Antibody substitutions against a bacterial ABM domain-containing protein

Target sequence: MAIVVKYDVQGMDASRYDEIIRQLAAIGQGEPDGRMYHICYGDSERLQVIDVFEDYDRLNAFGQQLLPILQRLGIEVQPEAIEVYNIIEGRAD

Starting antibody Fv: VH: EVQLVQSGAEVKKPGESLKISCKGSGYNIKDYALHWVRQAPGQRLEWMGSIIIWIGVPAYNQKFKDRFVFSLDTSVSTAYLQISSLKAEDTAVYYCARDDNNAYDYWGQGTTVTVSS VL: DIQMTQSPSSVSASVGDRVTITCSASQGIGSKLNWYQQKPGKAPKLLIYHASSLQSGVPSRFSGSGSGTDFTLTISSLQPEDFATYYCQYGGVRPATFGGGTKLEIK

The site is mostly helical, running from Y56 to Q71, and is flanked by strand and loop residues including V5, Y7, D55, P79 to A81 and E83. H: and L: mark the antibody's heavy and light chains, each numbered sequentially; unprefixed residues belong to the target. Every structure and outcome here is computed, not measured. Each trial is compared with the template, the best design up to that point.

Trial 1. What do H:W54Y and L:G92E do together? The CDR-H2 tryptophan lies against V5, Y7, L59, G63, L67 and P79, while the CDR-L3 glycine grazes D57. Result: The pair is predicted to be very damaging, and no reliable pose emerges. A smaller ring may underfill this largely hydrophobic patch, and glutamate may repel D57, but the effects cannot be separated.

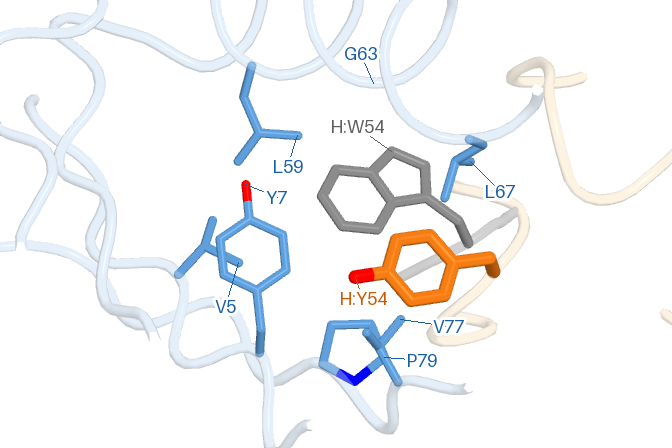
H:W54Y overlaid on the template's pose near Y7, L59, L67 and P79, with the old side chain gray, the new one orange and target residues blue. In every panel, a dashed line is a polar contact in that particular model; the text goes by what most predictions agree on, which may be fewer bonds.

Trial 2. How does H:D31L fare with H:N101S? The CDR-H1 aspartate touches P68 and hydrogen-bonds to Q71; the CDR-H3 asparagine makes a backbone hydrogen bond with Q64. Result: Predicted affinity is much lower. Leucine meets L67 and P68 and gains a backbone bond with Q64, but drops the Q71 bond. Serine hardly reaches Q64, and H:D99 loses its bond to N60. This disrupted polar network may explain the decline.

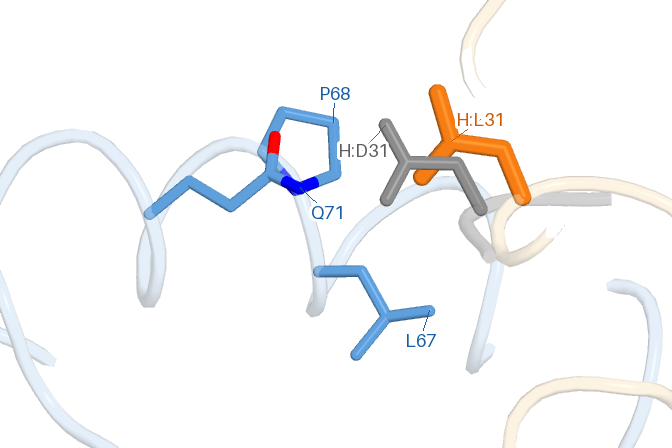
H:D31L beside L67, P68 and Q71.

Trial 3. What happens with H:D31N, at the aspartate that contacts P68 and Q71? Result: The variant is predicted to bind better and becomes the template. Asparagine keeps the same contacts, so they do not explain the gain. A neutral amide may be cheaper to bury, or better suited to an acidic target.

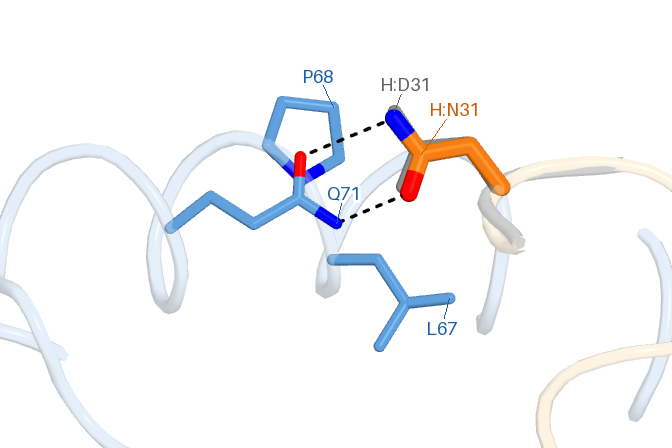
H:D31N with L67, P68 and Q71.

Trial 4. What about H:N31H, replacing the amide that now rests on P68 and bonds to Q71? Result: Histidine is predicted to be tolerated, with little change, so asparagine stays. The ring keeps the Q71 bond and adds packing against L67 and Q71, which suggests spare room but little reward for filling it.

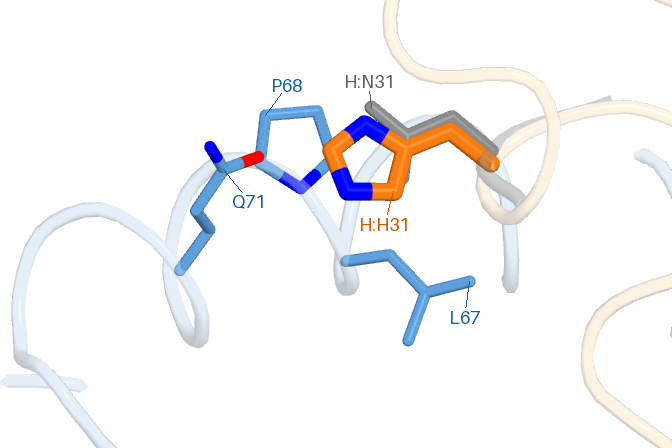
H:N31H next to L67, P68 and Q71.

Trial 5. How does L:V93T affect CDR-L3? The valine sits against Y56, D57 and N60, with a backbone hydrogen bond to D57. Result: The modelled interaction gets weaker. Threonine preserves these contacts and adds another hydrogen bond to D57. That bond may not repay the cost of stripping water from a hydroxyl placed where a methyl group was.

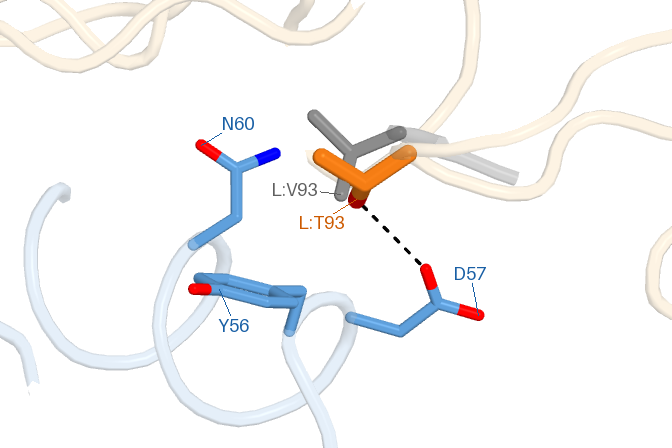
L:V93T among Y56, D57 and N60.

Trial 6. What follows from H:D99T? This CDR-H3 aspartate hydrogen-bonds to N60 and has a backbone bond with Q64. Result: The variant is expected to be a far weaker binder, and it cannot be placed on the target with confidence. Threonine probably cannot reproduce the carboxylate's reach and bonding geometry.

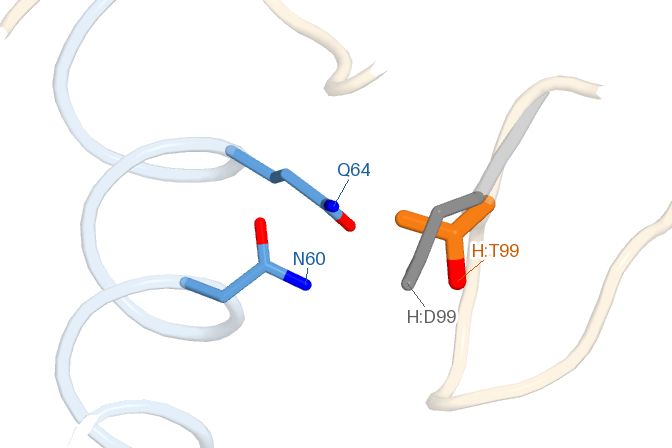
H:D99T superimposed on the template's pose by N60 and Q64.

Trial 7. What is the effect of H:N102K with L:V93R? The CDR-H3 asparagine touches D57 and bonds to N60, and the valine contacts both of these and Y56. Result: Predicted affinity falls sharply, with no dependable pose. Positive charges might seem to suit D57, but these long side chains may crowd a snug region. Either could be responsible.

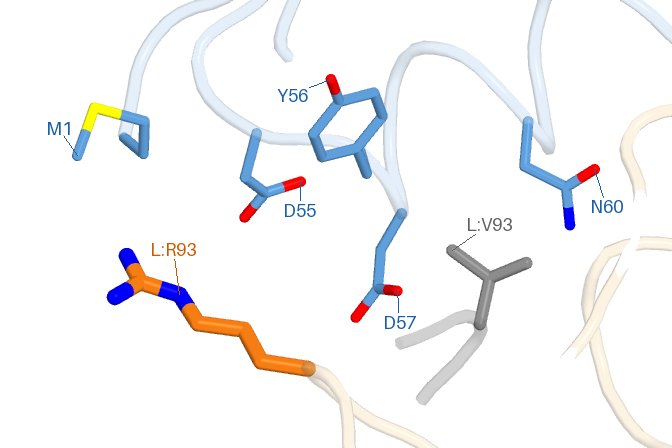
L:V93R overlaid on the template's pose near D55, Y56, D57 and N60.

Trial 8. How do L:Y90F and L:R94K fare in CDR-L3? The tyrosine just brushes D57, and the arginine lies against Y56. Result: This design is predicted to bind worse. Phenylalanine has no lasting target contact, while lysine stays on Y56 and gains a salt bridge to E83. An exposed salt bridge may be worth too little to offset losing the tyrosine hydroxyl or arginine's flat guanidinium.

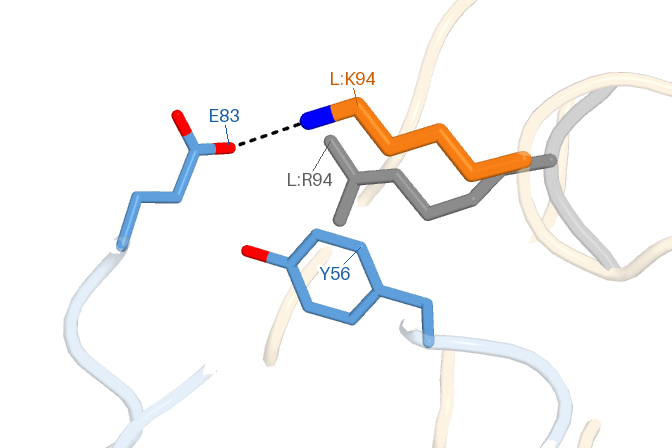
L:R94K with Y56 and E83.

Trial 9. What does H:D99F do in place of the aspartate bonded to N60 and Q64? Result: The modelled interaction gets much weaker. Phenylalanine leans on Q64 without either hydrogen bond, and the antibody shifts, gaining some CDR-H1 packing but separating H:N28 from its Q71 bond and H:I52 from L59. With trial 6, this suggests that the aspartate helps fix the pose.

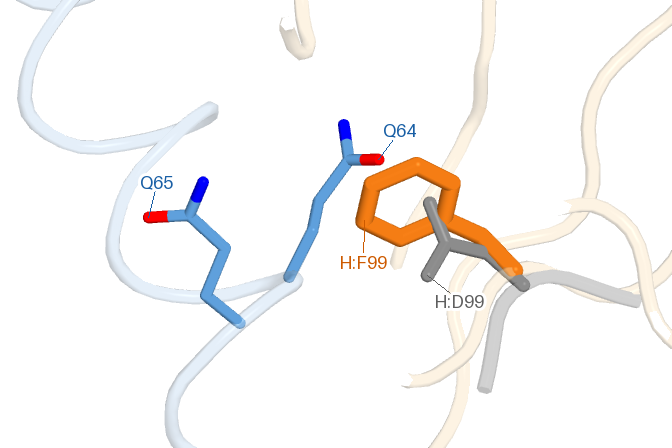
H:D99F near Q64 and Q65, with the template laid onto the variant's pose.

Trial 10. What comes of H:Y32D, where the CDR-H1 ring rests on Q64? Result: The substitution is predicted to be damaging. The new aspartate hydrogen-bonds to Q64, and H:D99 gains a bond to it too. These apparently fail to replace the aromatic cover, and the added negative charge may also cost something.

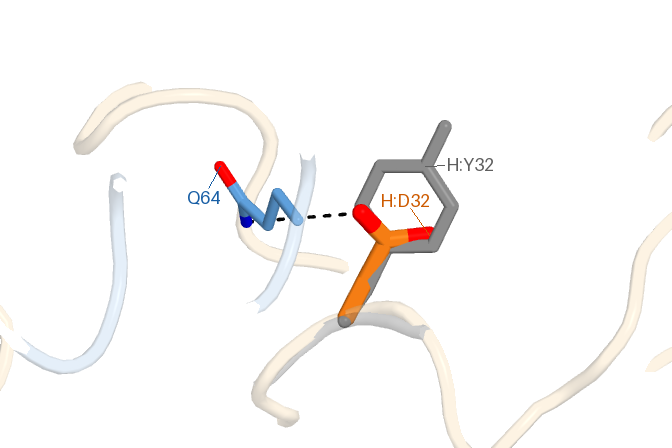
H:Y32D beside Q64.

Trial 11. How does the design respond to H:I52T? This CDR-H2 isoleucine contacts L59. Result: It is predicted to bind far worse, and its pose is uncertain. The smaller, polar threonine probably gives up hydrophobic contact and may support neighbouring H:W54 less well.

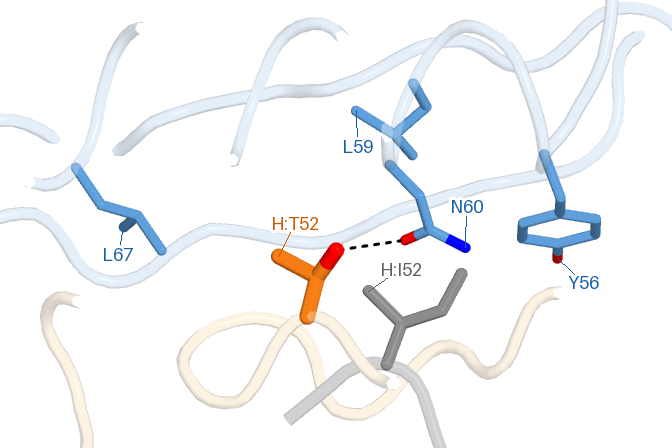
H:I52T with Y56, L59, N60 and L67.

Trial 12. What if H:N31P is combined with L:Y90F? The asparagine contacts P68 and bonds to Q71; the tyrosine lightly touches D57. Result: Predicted affinity is lower. Proline nestles against Q64, L67 and P68 without bonding to Q71, phenylalanine makes no stable contact, and H:N102 loses its hold on D57 and N60. L:Y90F also appears in trial 8, making it a suspect, though it is never tested alone.

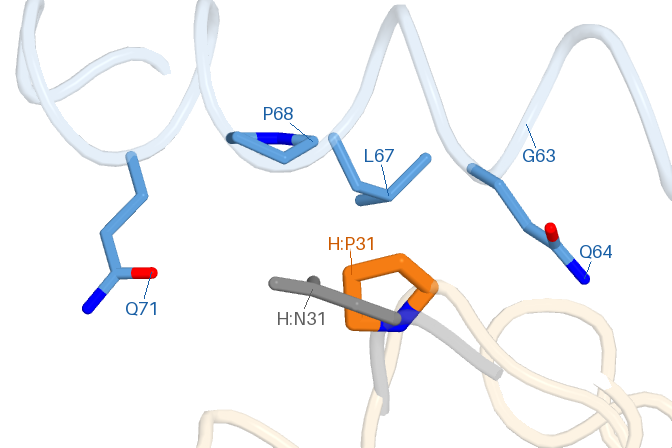
H:N31P near Q64, L67, P68 and Q71.

Trial 13. What do H:D100L and L:G92S bring? The CDR-H3 aspartate only skims Q64, as the glycine does D57. Result: The pair is predicted to be advantageous and forms the new template. Serine hydrogen-bonds to D57, and leucine remains marginal to Q64. H:D99 gains a bond to Q64, while L:V93 stops packing against D57. The serine bond, the removed negative charge or both may help.

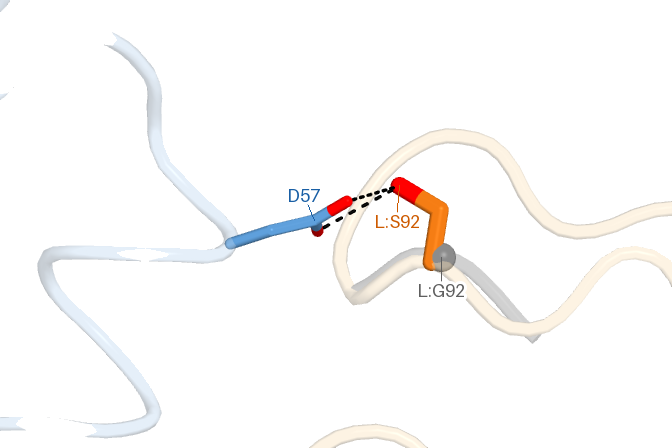
L:G92S next to D57.

Trial 14. How does H:I55K fare alongside L:S92G? The CDR-H2 isoleucine touches L59 and P79, and the serine bonds to D57. Result: A much weaker binder is expected, with no trustworthy pose. Earlier templates have a defined pose with glycine at L:92, so a charged lysine on the hydrophobic patch is the likelier cause, though this is not isolated.

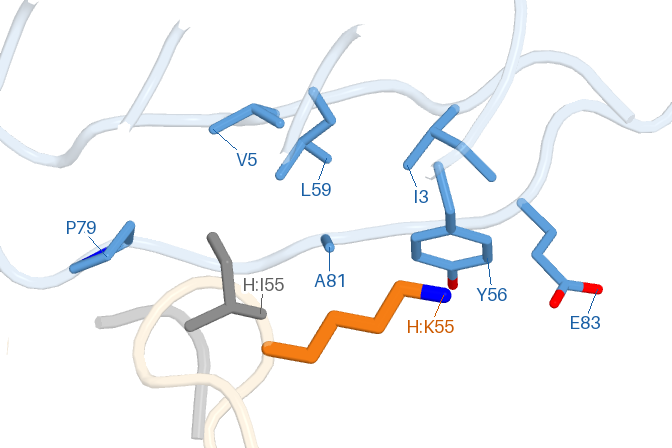
H:I55K superimposed on the template's pose near V5, L59, P79 and A81.

Trial 15. What does H:G56R do at a CDR-H2 position with no persistent target contact? Result: Predicted affinity is about the same, and the template keeps glycine. Arginine finds no regular partner either, and presumably faces solvent.

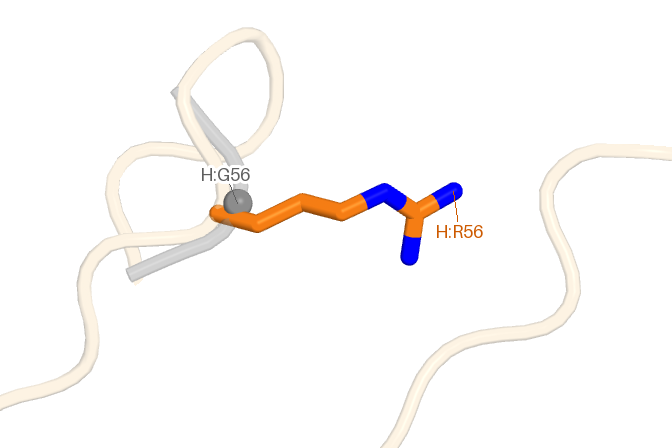
H:G56R, with no target residue close enough to draw.

Trial 16. What happens with H:P58T in CDR-H2 and H:Y104L in CDR-H3, where neither old residue steadily touches the target? Result: The modelled interaction gets stronger, and both are carried forward. The new residues also stay clear of the target, but H:I52 gains contact with N60, and H:I55 with V5 and E80. The benefit is probably indirect, through loop positioning, and cannot be assigned to one substitution.

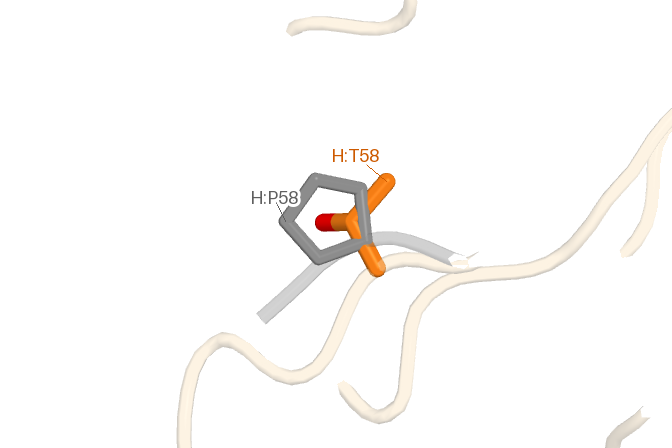
H:P58T, with no target residue within drawing range.

Trial 17. What is the outcome of H:A33L with L:R94T? The CDR-H1 alanine lies just within reach of N60 and Q64, and the arginine rests on Y56. Result: The combination is predicted to be severely damaging. Leucine presses on N60, while H:I52 loses L59 and N60. Threonine leaves Y56 and merely grazes D57. Crowding by leucine, loss of the Y56 contact or both could account for this.

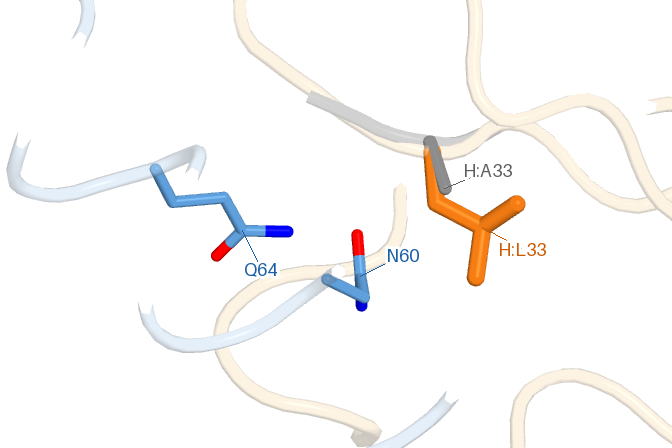
H:A33L beside N60 and Q64.

Trial 18. How do H:N31F and H:N101D fare together? H:N31 now touches L67 and bonds to Q71, and H:N101 has a backbone bond with Q64. Result: They are predicted to be tolerated, with no clear gain, so the template stands. Phenylalanine trades the Q71 bond for packing on L67, P68 and Q71. Aspartate keeps the backbone bond, and H:I52 loses N60. Both changes may be neutral, or their effects may cancel.

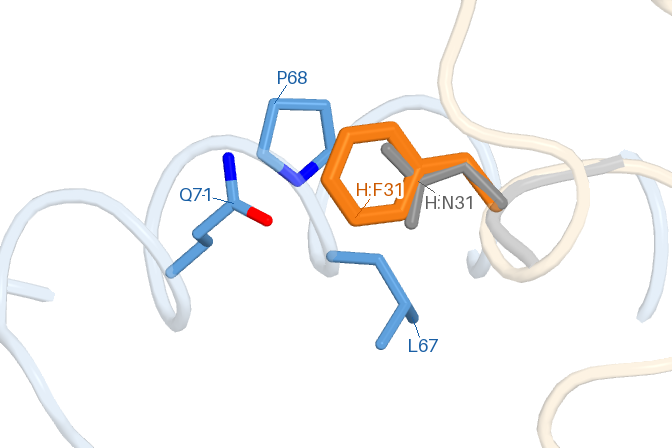
H:N31F with L67, P68 and Q71.

The best design comes from trial 16 and carries H:D31N, H:P58T, H:D100L, H:Y104L and L:G92S. It has a confidently modelled interface and is predicted to bind far better than the starting antibody.

Final sequence: VH: EVQLVQSGAEVKKPGESLKISCKGSGYNIKNYALHWVRQAPGQRLEWMGSIIIWIGVTAYNQKFKDRFVFSLDTSVSTAYLQISSLKAEDTAVYYCARDLNNALDYWGQGTTVTVSS VL: DIQMTQSPSSVSASVGDRVTITCSASQGIGSKLNWYQQKPGKAPKLLIYHASSLQSGVPSRFSGSGSGTDFTLTISSLQPEDFATYYCQYGSVRPATFGGGTKLEIK

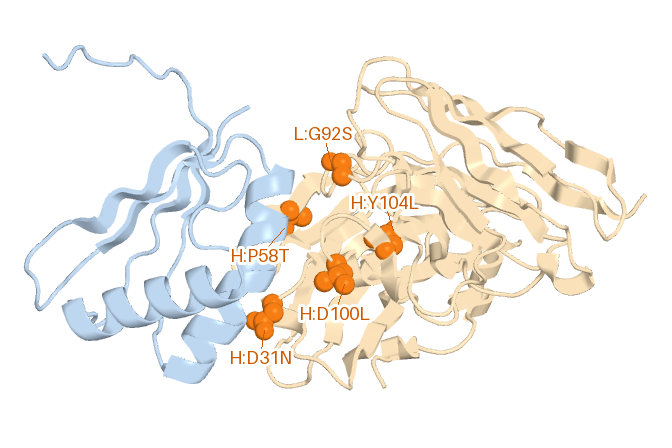
The final complex, with the target pale blue, the antibody pale orange and side chains that differ from the start as orange spheres.

What does this target want from a binder? The predictions favor hydrophobic CDR-H2 side chains over the patch formed by V5, Y7, L59, L67 and P79: tryptophan at H:54, with isoleucines at H:52 and H:55. Along the helix they favor aspartate at H:99 and asparagine at H:102 for hydrogen bonding around N60 and Q64, and tyrosine at H:32 to cover Q64. Near Q71, H:N28 supplies a hydrogen bond, and H:31 does better with neutral asparagine or histidine than with aspartate.

Around D55, Y56 and D57, the favored design has salt bridges from L:K32, a small hydrogen-bond donor at L:92, nonpolar valine at L:93 and arginine against Y56 at L:94. Positions outside the interface also deserve testing.

The predictions argue against replacing H:D99 or trading good packing for polarity, since an added hydrogen bond or salt bridge does not guarantee a gain. On the less certain evidence of paired substitutions, they also discourage bulk at H:33 and long charged side chains at H:55, H:102, L:92 and L:93.